# Reshaping a nanobody against a MarR family regulator

A phenylalanine on one of the target's helices offered a broad, nonpolar ring for a binder to lean against. Close by on the same helix lay a methionine, a histidine and a glycine, whose lack of a side chain left the backbone within reach. The target was a MarR family transcriptional regulator from Bacillales, and the binder was a nanobody (VHH). All the structures here were predicted by computer, and each effect was calculated from the modelled interface rather than measured.

Target sequence: MNQFEQLLIALKQVHESFVDIIQSNDDSGLTHANMFLLFMIHGQGSIKTTDISKYFDITPGAATAIADKLESLGLIARERDKKDRRVVVISLTDQGKEFLQRKRNKNVKLFEEILKDFTYEEITSVISSLQKITQAIAIYKGSK

Starting nanobody: EVQLVESGGGLVQAGGSLRLSCVASGIGVLSPNMAWYRQPPGNERDWVATIILDKTFYADSVKGRFTVSRDNAKNTLYLQMNSLEPEDTATYYCWDVWLEIWGQGTLVTVSS

Predicted starting complex, target first:
């Protein structure tokens, strides 16, 4: 079997195993779309309600439904913009920021347990190899 | 530990341009999810622009004037700032959205 074929198989197996273990340990009840919206709001500080459907390439009704769910859970807040009260902006609440931090920490702790028998050097070596692969792909994409 | 380092700040006249850079030390690969913030003198940090994977987002105050981009070959995040105004005077920070790590900042001063 070709060495690059072995690499492709290994990457696929790790990815599928990663997705499976994260989903199996997710007890939040939120969909991928819900989590992505929270991450997008986190990355921007706040966003306009009217921009959600554009950013996510979804219908305004779907965007409203996701925002309604997240607000009912206390994870986001809607406010009228102080400069233009016709505009409604969305931001994370303190609960929403804490929720994202807990999700990150939970996933890190899960991987610490799964990989507990790896040495510091082994973990560092895996990270370095994956970063080199990511860089090579990025360079290839930039050359097209 | 990852450390973010901004550069490219300085003094520029109104109407001028600057390009800011942000690089990661340590592990050496910038996250695909990065943002620029700025802190005007005596004020809180304000969101400027975000890049998440290949999508870009801008605060209304900079839209059309500022461009965030990523040079994959150089592992560098950029903020191109055009048509600068005195109100753009601030310390500019890059921020890793996932790791929640701030850079040390680079000062931009726009004179009248």
């Amino acid at each position: 079997m070709n060495q690059f074929e072995q690499l492709l198989i290994a990457l696929k197996q790790v990815h599928e195993s990663f997705v499976d273990i994260i989903q199996s340990n997710d007890d939040s009840g939120l969909t991928h779309a819900n989590m992505f919206l929270l991450f997008m709001i986190h990355g921007q500080g706040s966003i306009k309600t009217t921009d959600i459907s554009k950013y996510f390439d979804i219908t305004p009704g779907a965007a409203t439904a996701i925002a309604d769910k997240l607000e009912s859970l206390g994870l986001i807040a809607r406010e009228r913009d102080k400069k233009d009260r016709r505009v409604v902006v969305i931001s994370l609440t303190d609960q929403g920021k804490e929720f994202l931090q807990r999700k990150r920490n939970k996933n890190v702790k899960l991987f610490e347990e799964i990989l507990k028998d790896f040495t510091y050097e082994e973990i560092t070596s895996v990270i370095s190899s994956l970063q080199k692969i990511t860089q090579a792909i990025a360079i290839y994409k930039g050359s097209k | 530990e990852v450390q973010l380092v901004e550069s490219g700040g300085g003094l520029v006249q109104a109407g001028g341009s600057l390009r800011l850079s942000c690089v990661a030390s340590g592990i050496g690969v910038l996250s695909p999810n990065m943002a620029w913030y700025r802190q005007p003198p005596g004020n809180e940090r304000d969101w400027v622009a975000t890049i998440i994977l290949d999508k870009t987002f801008y605060a209304d105050s900079v839209k059309g004037r500022f461009t965030v981009s990523r040079d994959n070959a150089k592992n560098t995040l950029y903020l191109q700032m055009n048509s600068l105004e005195p109100e753009d005077t601030a310390t500019y920070y890059c921020w890793d959205v996932w790791l929640e790590i701030w850079g040390q900042g680079t000062l931009v001063t726009v004179s009248s």

Residues are numbered sequentially along each chain, not by an antibody numbering scheme. In the starting model, the target's Phe39 was met by all three of the nanobody's binding loops: Asn33 from CDR1, Ile52 from CDR2, and Val97 and Trp98 from CDR3. The nanobody's Trp95 and Glu100 lay against target His42, while its Phe57 covered target Met40, Gln44 and Tyr55. Each step made one or two swaps in the baseline, the best design up to that point, and was judged against it.

1. E100D left the predicted stability of the complex about the same. In CDR3, Glu100 had rested against target His42 and formed a hydrogen bond with it, whereas the shorter aspartate only grazed target Arg104. Other contacts shifted in both directions: the nanobody's Tyr37 gained a hydrogen bond to the backbone of target Gly43, for example, while its Asn33 and Ile52 drew away from Phe39. These changes may have cancelled out, or the retained negative charge may have mattered more than the bond to His42. The baseline kept Glu100.

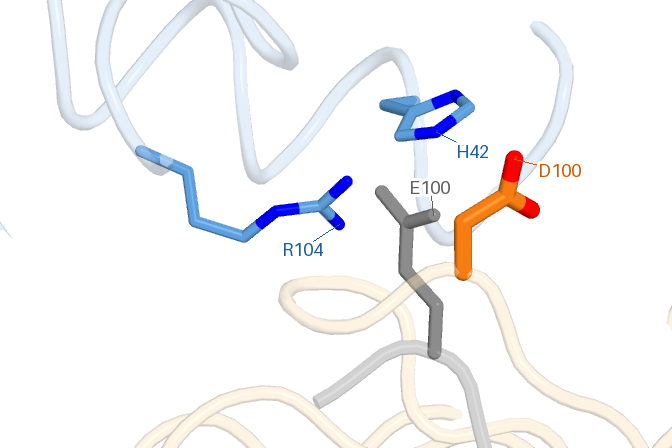
E100D beside target His42 and Arg104, with the old side chain in gray, the new one in orange and the target's residues in blue. Each close-up shows one of several predicted models, with close polar atoms joined by dashes; only those that persist from model to model count as bonds in the text.

2. F57Y/L99I was predicted to destabilize the complex. Phe57 in CDR2 had lain across target Met40, Gln44 and Tyr55, and Leu99 in CDR3 had only brushed target Arg104. The variant could not be placed reliably on the target, so its contacts offered no explanation. An added hydroxyl can be costly to bury, and branching near the backbone can alter a loop, but neither swap was tested alone. Both were discarded.

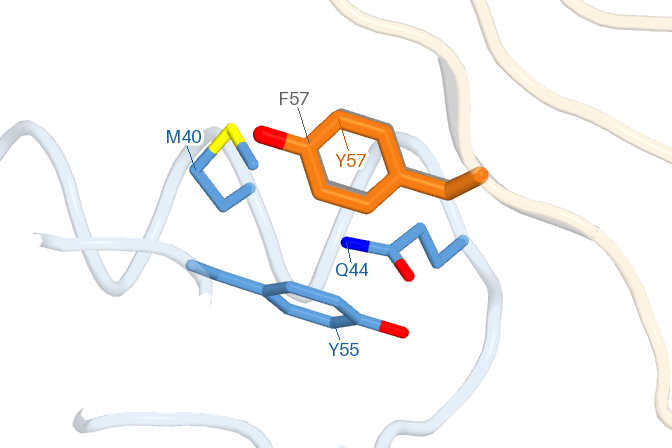
F57Y, with the variant laid onto the earlier design's pose, beside target Met40, Gln44 and Tyr55.

3. T50S/I52M, a pair of swaps in CDR2, was predicted to stabilize the complex. Ser50 gave up the hydrogen bond that threonine had made to the backbone of target Gly43. Met52 retained isoleucine's contacts with target Phe39 and Met40 and also reached Phe36. Elsewhere, the nanobody's Tyr37 bonded to the Gly43 backbone and the backbone of its Leu99 bonded to target Arg104, although its Val97 lost a backbone bond to His42. A long, flexible methionine plausibly suited the nonpolar patch, but the gain could not be assigned to either swap alone. Both entered the baseline.

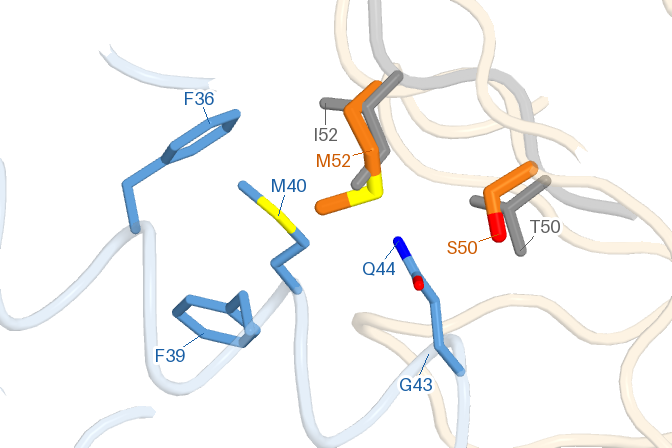
T50S/I52M with target Phe36, Phe39, Met40, Gly43 and Gln44.

4. With E100R, the prediction was a strongly destabilized complex. In the new baseline, the nanobody's Glu100 lay against target His42 and Gln101 and was hydrogen-bonded to both. The arginine variant had no dependable modelled position. The swap reversed the charge and lengthened the side chain near target Lys97 and Arg104, so repulsion was a reasonable inference. Glutamate stayed.

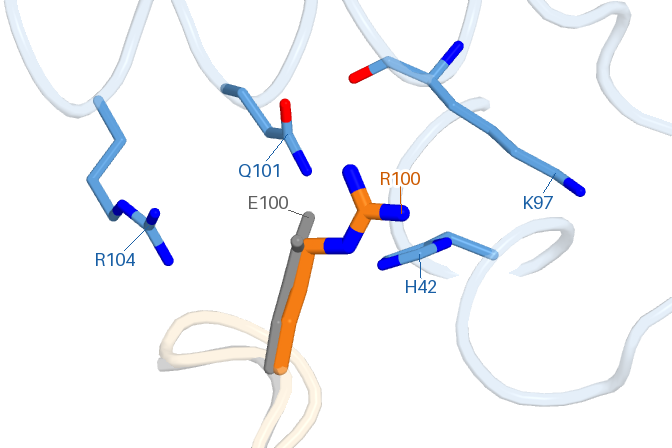
E100R, with the variant superimposed on the earlier design's pose, near target His42, Lys97, Gln101 and Arg104.

5. F57V/E100L was predicted to destabilize the complex severely. One swap removed the CDR2 ring that had rested on target Tyr55. The other replaced the CDR3 carboxylate bonded to target His42 and Gln101 with a side chain that could form no hydrogen bonds. The variant's placement was uncertain, and with two parts of the interface changed at once, the loss could not be divided between them. Neither swap was kept.

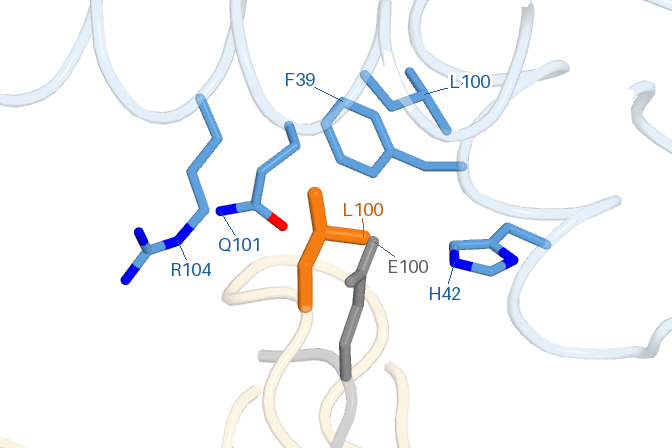
E100L among target Phe39, His42, Leu100, Gln101 and Arg104.

6. I27V made no appreciable difference to predicted stability. Ile27 in CDR1 had made only glancing contact with target Tyr120, and valine made similarly faint contact with target Gln131. The nanobody's Ala73 also ceased to lie against target Gln135. Position 27 seemed too loosely engaged for the loss of one carbon to matter, and the baseline retained isoleucine.

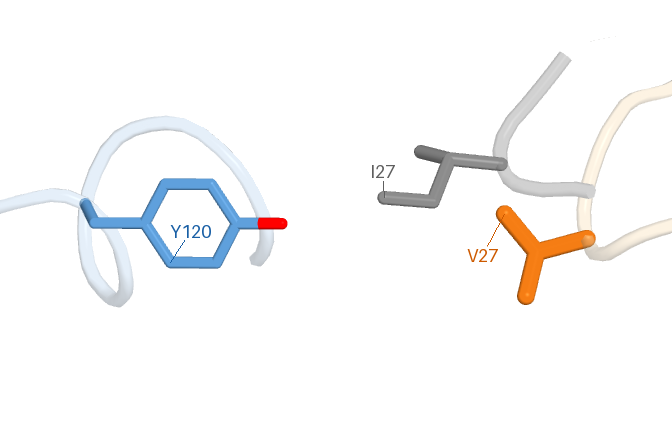
I27V near target Tyr120.

7. N33I was predicted to stabilize the complex greatly. By this stage, Asn33 in CDR1 had no consistent contact with the target. Isoleucine settled against target Phe39, while the nanobody's Met52 lost its own contact with that ring. Because the swap was made alone, the gain could be credited to it. The likely reason was that a branched hydrocarbon covered the aromatic surface better than a polar amide, which is costly to remove from water without a hydrogen-bonding partner. Ile33 was carried forward.

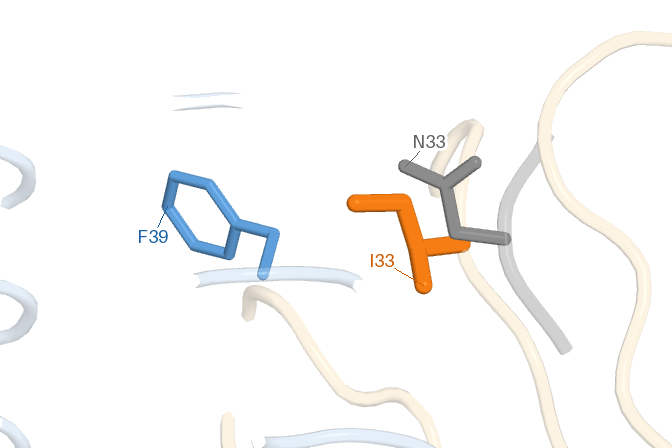
N33I beside target Phe39.

8. For K55G, the model predicted a large destabilization. Lys55 in CDR2 had donated a hydrogen bond to the backbone of target Tyr55. Glycine removed the side chain responsible and may also have made the loop more flexible. No trustworthy arrangement of the complex emerged to distinguish these possibilities, and lysine remained in the baseline.

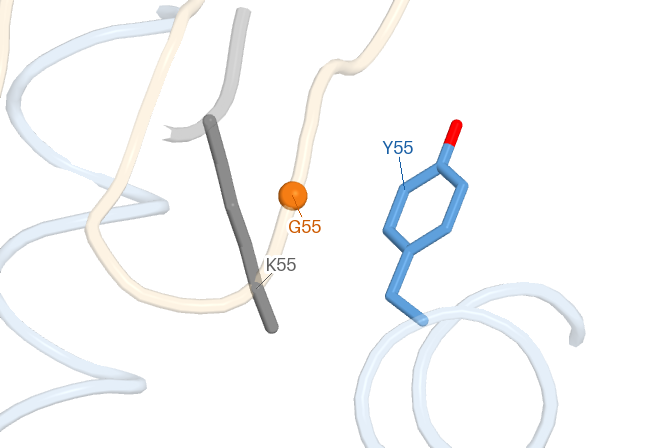
The nanobody's K55G swap beside target Tyr55.

9. A35H was predicted to destabilize the complex sharply. The small Ala35, at the end of CDR1, had just touched target Gly43, and the histidine variant could not be positioned with confidence. Since a glycine lets a partner approach a helix closely, there was probably too little room for a ring opposite it. Alanine was retained.

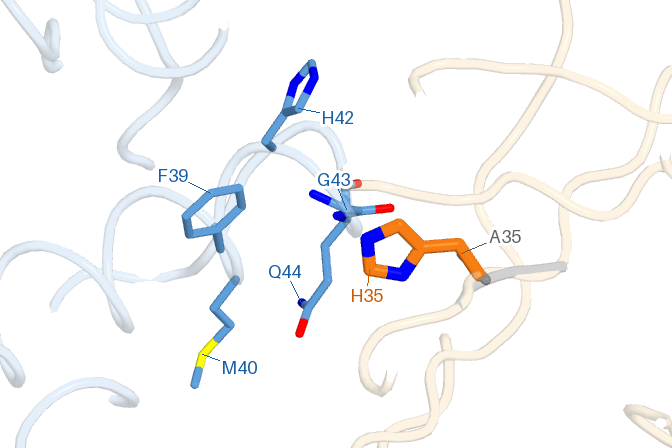
A35H, with the variant laid onto the earlier design's pose, facing target Phe39, Met40, His42, Gly43 and Gln44.

10. E100S destabilized the complex in the prediction. The nanobody's Glu100 had formed hydrogen bonds with target His42 and Gln101, whereas serine scarcely reached His42. Shortening alone seemed an incomplete explanation, because aspartate had been tolerated in step 1, albeit in an earlier baseline. The comparison suggested that a negative charge was useful near target Lys97 and Arg104. The swap was dropped.

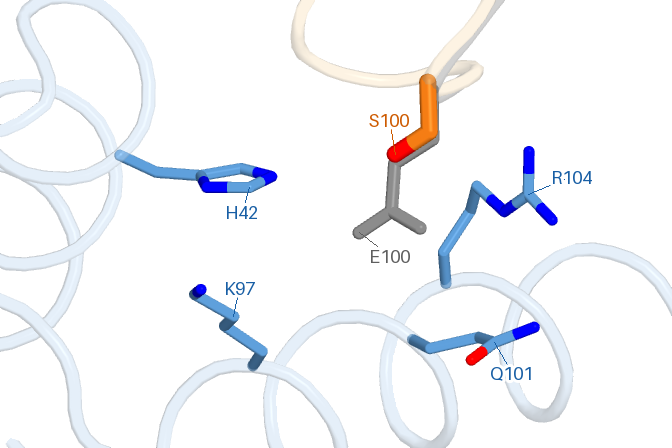
E100S with target His42, Lys97, Gln101 and Arg104.

11. M52F was predicted neither to stabilize nor to destabilize the complex noticeably. At this CDR2 position, phenylalanine lay against target Phe36 and Met40, just as methionine had. Nearby, the nanobody's Leu53 lost contact with Phe36, and its Lys55 lost the bond to the backbone of target Tyr55. The patch apparently accepted either large nonpolar side chain, with no net advantage for the ring. Met52 stayed in place.

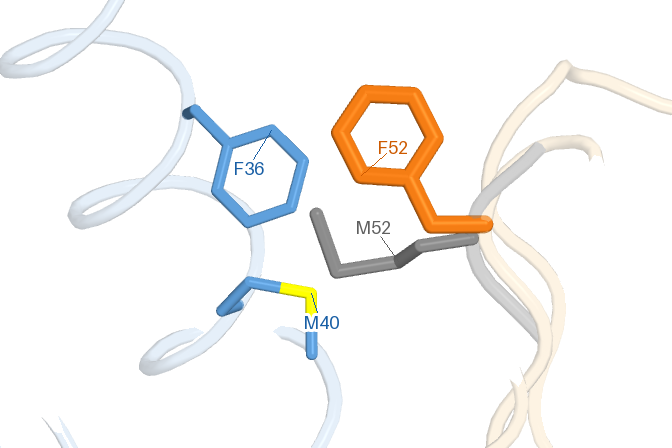
M52F against target Phe36 and Met40.

12. K55E was predicted to destabilize the complex. Unlike lysine, glutamate could not donate a hydrogen bond to the backbone of target Tyr55, and it merely skimmed target Phe36. The nanobody's Met52 regained contact with Phe39, but its Leu53 left Phe36 and its Asn75 lost a hydrogen bond to target Gln131. The loss could have reflected the missing amino group, these wider shifts, or both. The baseline was unchanged.

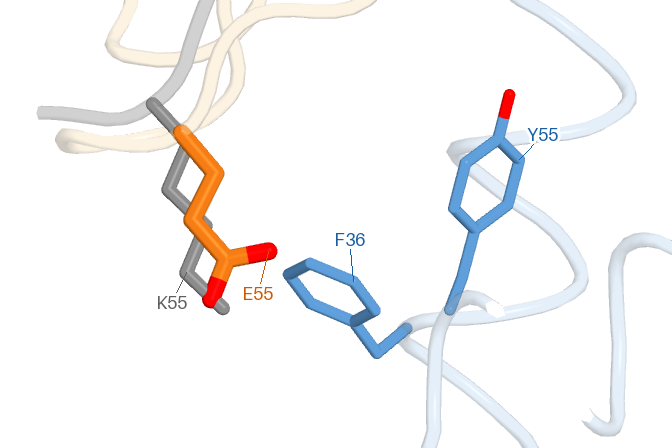
K55E near target Phe36 and Tyr55.

13. L99Q brought a predicted stabilization of the complex. The backbone of Leu99 in CDR3 had been hydrogen-bonded to target Arg104, which Gln99 touched only lightly. The nanobody's Met52 returned to target Phe39, while its Asn75 and Glu100 lost their bonds to Gln131 and His42, respectively. These contacts did not readily explain the gain, although a polar side chain may have been more comfortable than leucine at a position with little packing against the target. Gln99 joined the baseline.

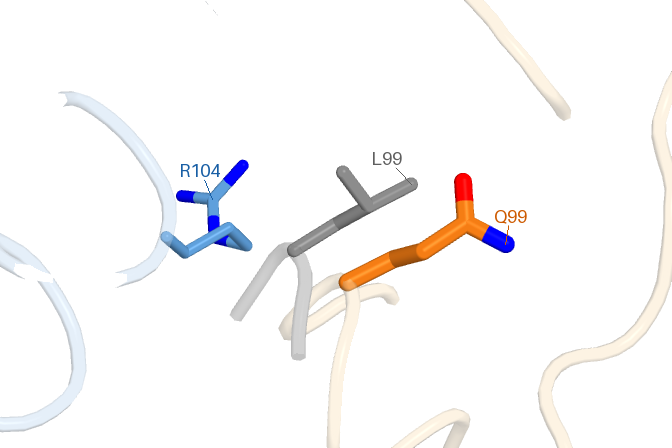
L99Q beside target Arg104.

14. With K55M, the complex was predicted to be destabilized. The nanobody's Lys55 now made only slight contact with target Tyr55. Methionine packed against both Tyr55 and Phe36, and the nanobody's Phe57 gained contact with target Gln44, so the contacts alone did not account for the result. Glycine, glutamate and methionine had all removed a positive charge, which suggested that the charge mattered even when lysine's hydrogen bond was absent. Lysine was kept.

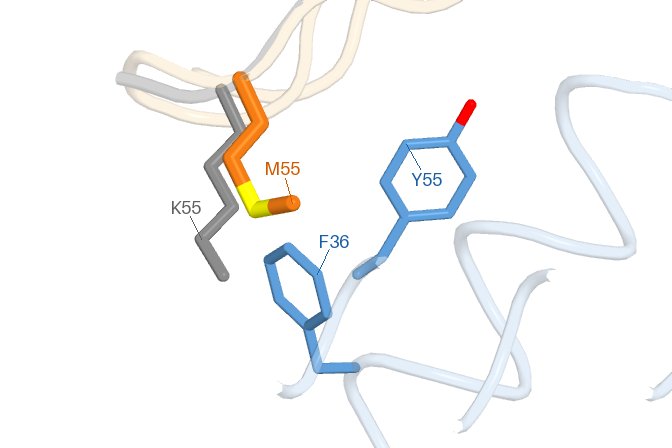
K55M with target Phe36 and Tyr55.

15. A35Y was predicted to destabilize the complex greatly. Where the nanobody's alanine had hardly met target Gly43, tyrosine pressed against Gly43 and Gln44 and formed a hydrogen bond to the backbone of target Met40. The nanobody's Ile33 and Val97 gained contacts with Phe36 and Phe39, respectively, but its Tyr37 and Trp95 no longer rested on Gly43, and its Met52 left Phe39. Together with step 9, this suggested that a bulky residue here disturbed the close fit of its neighbours, whatever contacts it made itself. Ala35 remained.

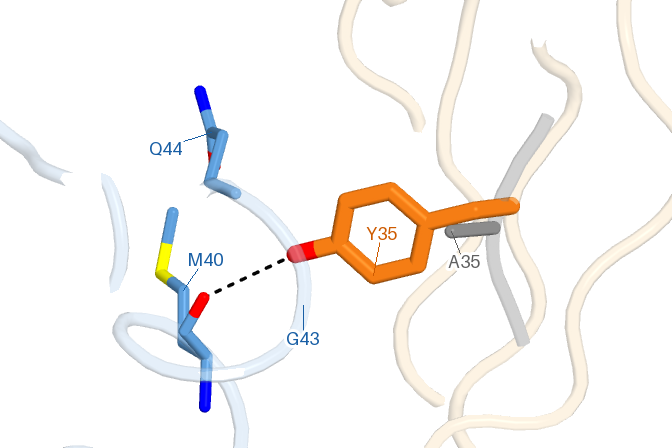
A35Y facing target Met40, Gly43 and Gln44.

The best design overall was the baseline set in step 13, which carried N33I/T50S/I52M/L99Q. It was predicted to form a far more stable complex than the starting nanobody, and its interface was modelled with confidence.

Final nanobody: EVQLVESGGGLVQAGGSLRLSCVASGIGVLSPIMAWYRQPPGNERDWVASIMLDKTFYADSVKGRFTVSRDNAKNTLYLQMNSLEPEDTATYYCWDVWQEIWGQGTLVTVSS

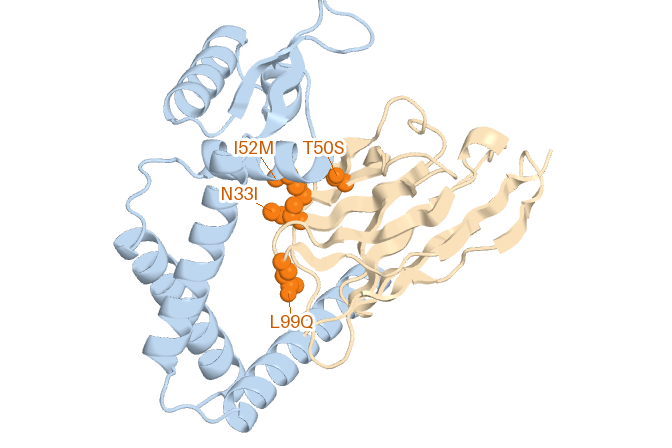
The whole final complex, with the target in pale blue, the nanobody in pale orange and the side chains that differ from the start as orange spheres.

The predictions favored a binder that covered the target's Phe36, Phe39 and Met40 with nonpolar side chains. The clearest single gain came from isoleucine at nanobody position 33, against Phe39. Methionine and phenylalanine served about equally at position 52, and Leu53, Phe57 and Trp98 completed the cover in the final model. Beside this patch, the nanobody's Tyr37, Trp95 and Val97 fitted closely around target Gly43, with the latter two also meeting His42. Residues 27 to 29 and Ala73 of the nanobody added contacts along the target helix bearing Gln131 and Gln135.

Around that core, the predictions favored a small residue at nanobody position 35, lysine at 55, glutamine over leucine at 99, and an acidic side chain at 100. They weighed against rings at position 35, the loss of positive charge at 55, and neutral or positive replacements at 100. Keeping Phe57 was the cautious choice, since it was replaced only alongside other swaps. Extra contacts alone were a poor guide: at both 35 and 55, a side chain that touched more of the target gave a less stable predicted complex.